Scientist: The target is a DUF3781 domain-containing protein: MNNYKIEILDKICYTELVFARINKKLSLQLSKEKIIEMIDAIILETNEEQFQKEGKNIYITNKEKNIRLTINSYTNRIITADQLNKLKEKTTNKPTK

The starting nanobody, numbered sequentially, is: EVQLLESGGGLVQAGDSLRLSCAASGRTSNRYRDGWFRQAPGKEREFVAAILTITGKTYYADSVKGRFTISRDNAKNTVYLQMNSLKPEDTAIYYCAAKVPGRSYSTGIYYGIRYWGQGTQVTVSS

Colleague: Every structure and outcome here is a computer prediction, with nothing measured in a lab.

Scientist: Explain what changing the nanobody's L to A at position 52, K to G at 99, R to P at 103 and Y to D at 105 does to binding.

Colleague: It greatly impairs predicted binding. In the starting design, L52 rests on target E37 and A41, K99 hydrogen-bonds to the backbone of target D10, and R103 forms a salt bridge with target E16. Y105 has no steady partner. The mutant cannot be placed reliably, so no single change takes the blame.

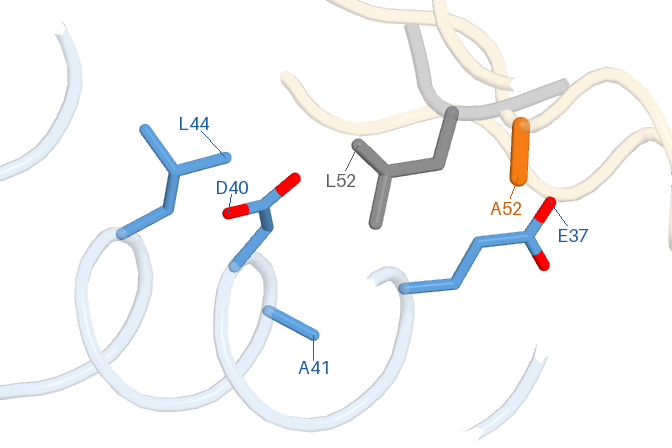
L to A at position 52, with the old side chain gray, the new one orange and target E37, D40, A41 and L44 blue. These views use one predicted model apiece and draw its polar contacts as dashes; the text counts only contacts that most of the models share.

Scientist: Would you keep or drop a mutant with L to R at position 52, Y to F at 110, Y to L at 111 and R to E at 114?

Colleague: Drop it; predicted binding suffers badly, and its placement is uncertain. Phenylalanine lacks the hydroxyl of Y110, which hydrogen-bonds to target E16. R114 pairs with target D10, so reversing its charge could turn attraction into repulsion.

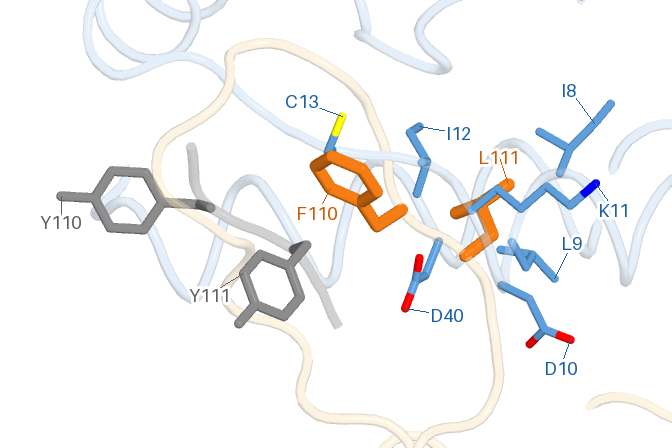
Y to F at position 110 and Y to L at 111, overlaid on the earlier pose near target I8 through C13 and D40.

Scientist: Is it true that L to K at position 52, I to Y at 109 and G to S at 112 would leave binding unaffected?

Colleague: No, predicted binding drops sharply, so the starting design remains the current lead. Its I109 lies against target C13, Y14 and T15, and G112 grazes target I12. Larger residues might crowd that loop, but there is no dependable structure to show it.

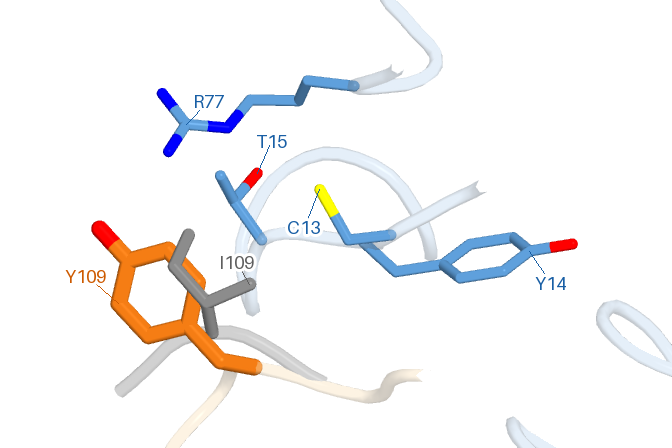
I to Y at position 109, beside target C13, Y14, T15 and R77.

Scientist: Explain what L to V at position 52 and I to L at 54 do.

Colleague: They enhance predicted binding, and this mutant becomes the current lead. In the CDR2 loop, V52 leaves target E37 and A41 and only brushes L44. L54 still touches target E37, but positions 53 to 55 lose their hydrogen bonds to it. New packing elsewhere may compensate: Y32 against target E37 and D40, and P101 against target E33.

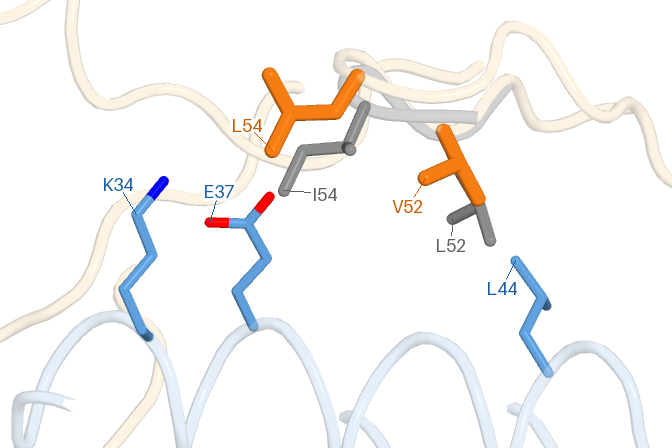
I to L at position 54 and L to V at 52, near target K34, E37 and L44, with the old binder overlaid on the new pose.

Scientist: Would you keep Y to K at position 32 with P to H at 101?

Colleague: Drop them; predicted binding suffers greatly. Y32 and P101 cover the target helix at E33, I36, E37 and D40. The mutant has no convincing pose, which hints that adding positive charge near those acids cannot replace the packing.

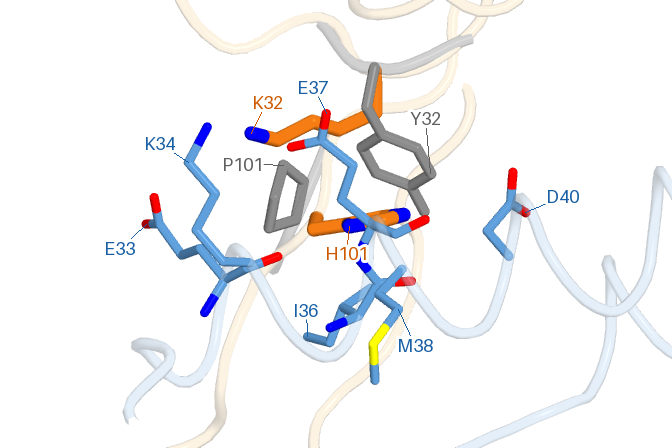
Y to K at position 32 and P to H at 101, overlaid on the earlier pose near target E33, I36, E37 and D40.

Scientist: Would Y to K at position 110 and Y to W at 111 leave binding unaffected?

Colleague: No, expected binding falls steeply, with no trustworthy pose. Y110 pairs backbones with target Y14, hydrogen-bonds to target E16 and rests against target F19 and K32. Y111 leans on target C13. Lysine probably cannot replace the first ring's broad surface, and tryptophan may fit poorly in place of the second.

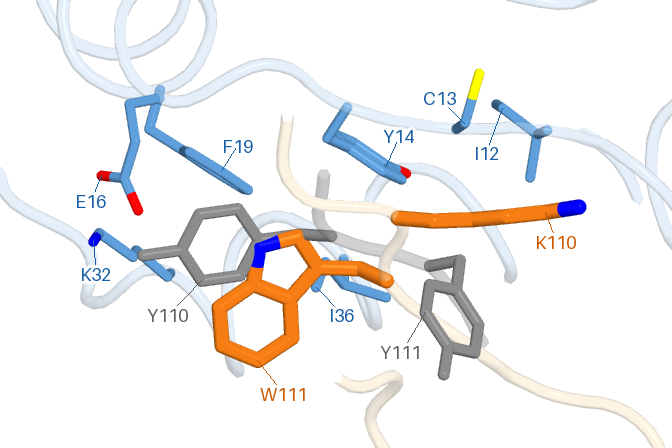
Y to K at position 110 and Y to W at 111, near target C13, Y14, E16, F19 and K32.

Scientist: What do Y to W at position 32, K to R at 99 and Y to F at 111 do?

Colleague: They strongly impair predicted binding. W32 loses the packing on target D40, and F111 only skims target I12 and C13. R99 gains a salt bridge to target D40 and a hydrogen bond to the target's L9 backbone. The lost aromatic packing may outweigh those gains.

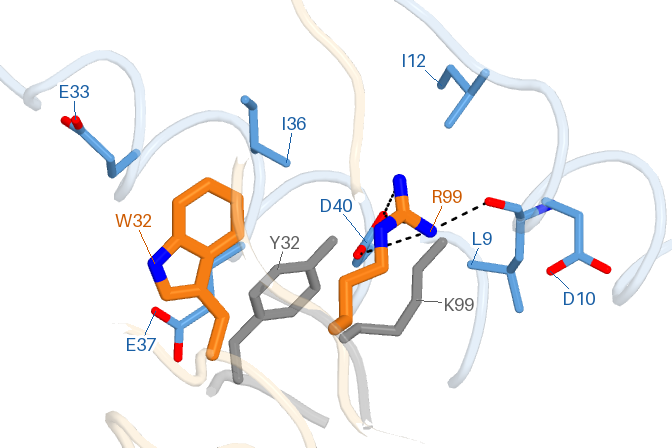
Y to W at position 32 and K to R at 99, near target L9, D10, I36, E37 and D40.

Scientist: Would you keep G to S at position 108 with I to Y at 109?

Colleague: Drop them; modelled binding is far worse. S108 grazes target Y14 as glycine does, while Y109 keeps the packing on target C13 and T15 and adds a hydrogen bond to target R77. Framework F47 loses contact with target I6, but the contacts don't clearly explain so large a fall.

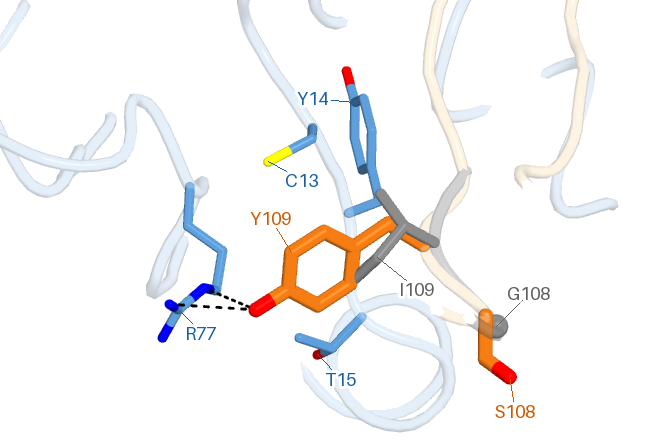
I to Y at position 109 and G to S at 108, beside target C13, Y14, T15 and R77.

Scientist: Is binding unaffected by A to L at position 50, K to Q at 57 and Y to K at 59?

Colleague: No, it is predicted to drop. L50 packs more fully on target L44, but Q57 loses the salt bridge to target E45. K59 also leaves that glutamate and sits near target K5, where the like charges may repel.

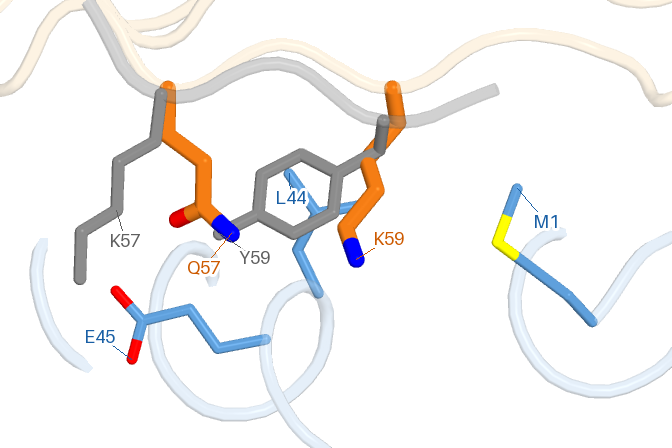
Y to K at position 59 and K to Q at 57, near target M1, L44 and E45.

Scientist: Explain the effect of P to L at position 101 with R to Y at 103.

Colleague: Predicted binding is severely impaired. Position 101 trades target E33 for I36, a reasonable partner for leucine. Y103 loses the arginine's light contact with target E16. Removing a positive charge near that acid may be the cost, though this pair doesn't isolate it.

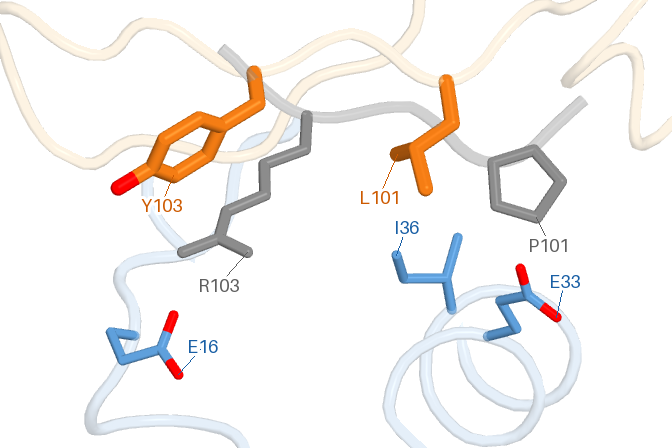
P to L at position 101 and R to Y at 103, near target E16, E33 and I36.

Scientist: Would you keep V to L at position 52, T to R at 53 and P to L at 101?

Colleague: Keep them; predicted binding improves, making this the current lead. The restored L52 meets target A41, R53 makes a backbone hydrogen bond to target E37, and L101 settles on target I36. Y32 loses some packing, but L54 gains target E33 and K34, and R33 gains target L9. Since L101 is tolerated here, the previous mutant's loss points more toward Y103.

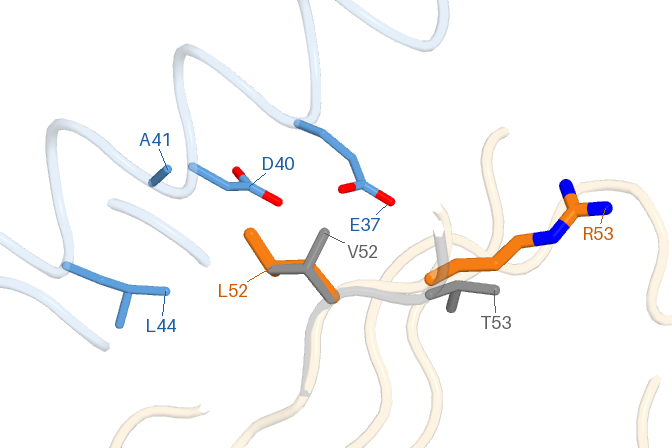
V to L at position 52 and T to R at 53, near target E37, D40, A41 and L44, with the old binder overlaid on the new pose.

Scientist: Would T to S at position 55, K to R at 99, G to R at 102 and R to Y at 114 leave binding unaffected?

Colleague: No, predicted binding rises, and all four enter the current lead. Positions 99 and 114 give up salt bridges to target D10, and now both pack on it and hydrogen-bond to it, R99 to its backbone. Fit may matter more than charge pairing there. S55 keeps threonine's hydrogen bonds to target E37, and R102 finds no steady partner.

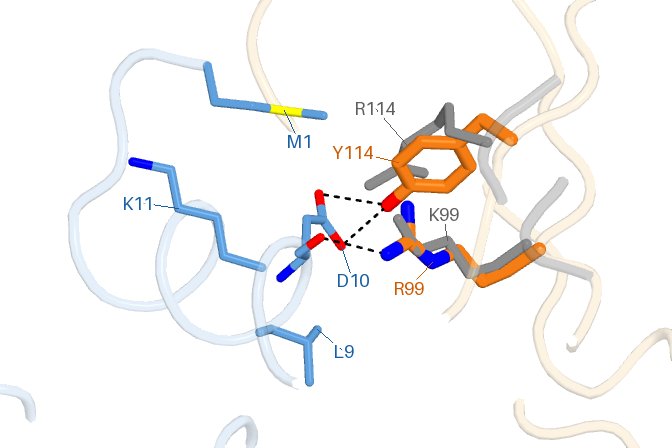
K to R at position 99 and R to Y at 114, near target M1, L9, D10 and K11.

Scientist: Explain what L to F at position 54, R to L at 99, R to Y at 103 and G to N at 108 do.

Colleague: They greatly weaken predicted binding. F54 keeps leucine's contacts, and N108 only brushes the target loop. The arginine changes are likelier causes, since L99 lets go of target D10 and Y103 loses the salt bridge to target E16.

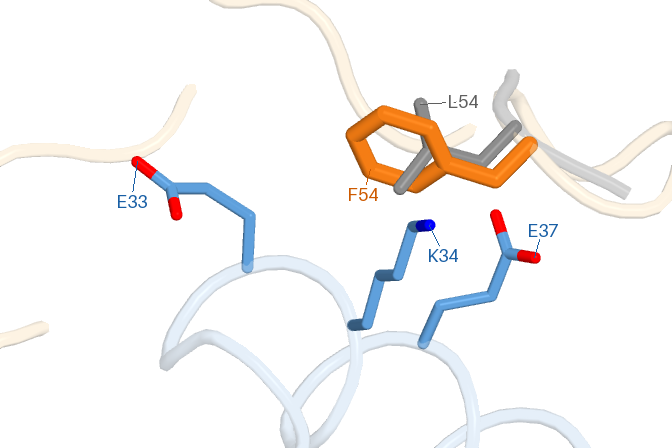
L to F at position 54, beside target E33, K34 and E37.

Scientist: Would you keep Y to W at position 32 with Y to G at 111?

Colleague: Drop them; computed binding suffers heavily. W32 adds packing on target E33, and G111 skims the same residues as before. Elsewhere, R33 and R99 lose polar bonds to target D10, and Y59 its hydrogen bond to target E45. The bigger ring or a looser CDR3 loop may shift the interface.

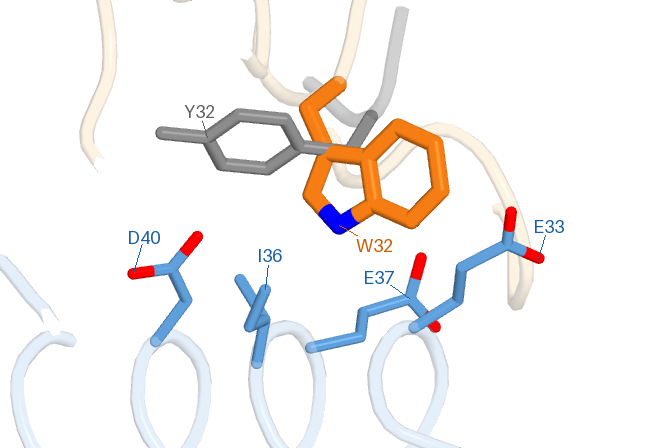
Y to W at position 32, beside target E33, I36, E37 and D40.

Scientist: Is it true that Y to G at position 59 and L to V at 101 would leave binding unaffected?

Colleague: Yes, predicted binding is essentially unaffected, so the current lead stays. G59 gives up tyrosine's packing on target A41, L44 and E45 and its hydrogen bond, while V101 still meets target I36. Extra packing by Y32 on target D40, and by L52 on target D40 and L44, may offset the loss.

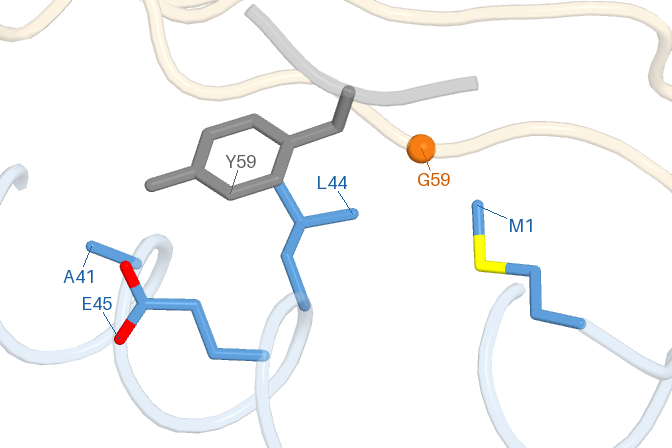
Y to G at position 59, near target M1, A41, L44 and E45.

Scientist: What do L to S at position 52, L to N at 54, Y to E at 59 and R to S at 103 do?

Colleague: They sharply impair predicted binding. Polar S52 and N54 hardly reach the target helix that the leucines cover, and E59 puts negative charge beside target E45. S103 loses target E16, and R33 loses its salt bridges to target D10 and D40. Any of these could contribute.

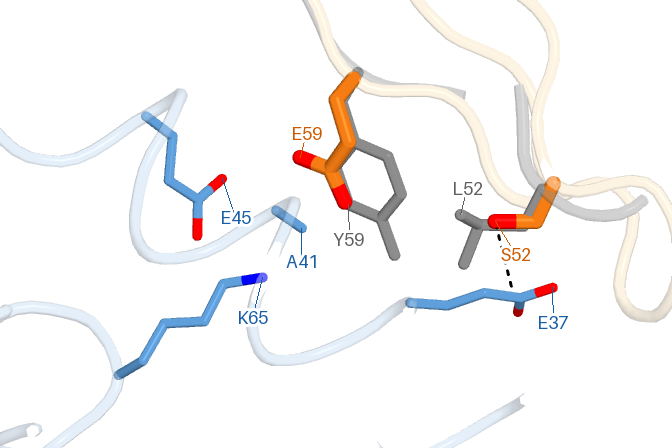
Y to E at position 59 and L to S at 52, near target E37, A41, E45 and K65, with the old binder overlaid on the new pose.

Scientist: Would you keep R to Y at position 33 with Y to K at 110?

Colleague: Drop them; expected binding is much weaker. Y33 touches target L44 but cannot form arginine's salt bridges. K110 merely grazes target C13, abandoning target Y14, E16, F19 and K32. R99 also swings from target D10 to L9 and D40, and R103 loses its salt bridge. Both changes probably remove anchors.

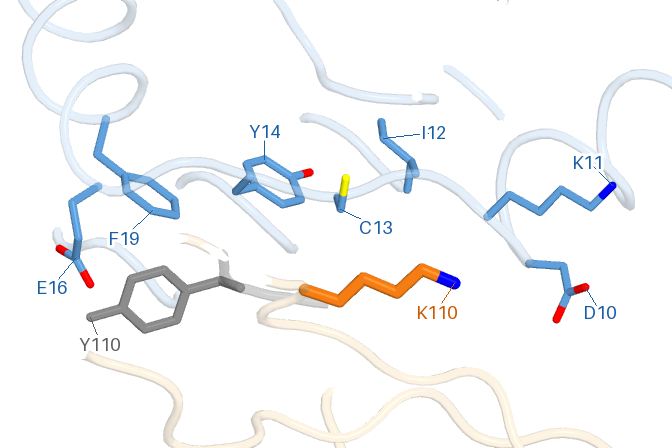
Y to K at position 110, near target C13, Y14, E16 and F19.

Scientist: Which design comes out best?

Colleague: The current lead, predicted to bind far better than the start, with a confidently modelled interface. It carries the new residues R53, L54, S55, R99, L101, R102 and Y114: EVQLLESGGGLVQAGDSLRLSCAASGRTSNRYRDGWFRQAPGKEREFVAAILRLSGKTYYADSVKGRFTISRDNAKNTVYLQMNSLKPEDTAIYYCAARVLRRSYSTGIYYGIYYWGQGTQVTVSS

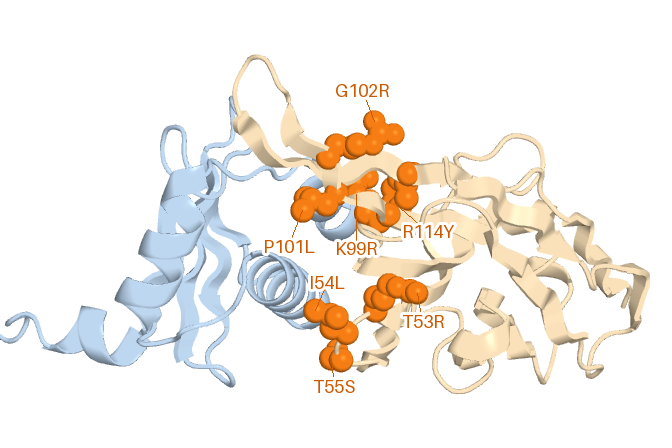
The final complex, with the target pale blue, the binder pale orange and side chains that differ from the start as orange spheres.

Scientist: What does this target want from a binder?

Colleague: The predictions favor arginines facing its acids: R33 at target D10 and D40, R99 alongside Y114 at target D10, and R103 at target E16. Along the target helix from E33 to A41, they favor packing by Y32 and leucines at 52, 54 and 101, with positions 53 to 55 hydrogen-bonding to target E37. I109 and aromatic Y110 suit the target stretch from C13 to F19, while F47 covers target I6. Y59 appears more dispensable.

They argue against removing those arginines, replacing the tyrosines at 32, 110 and 111, putting tyrosine at 109, making 52 polar or charging 59. Every mutant combines changes, so each single-position preference remains an inference.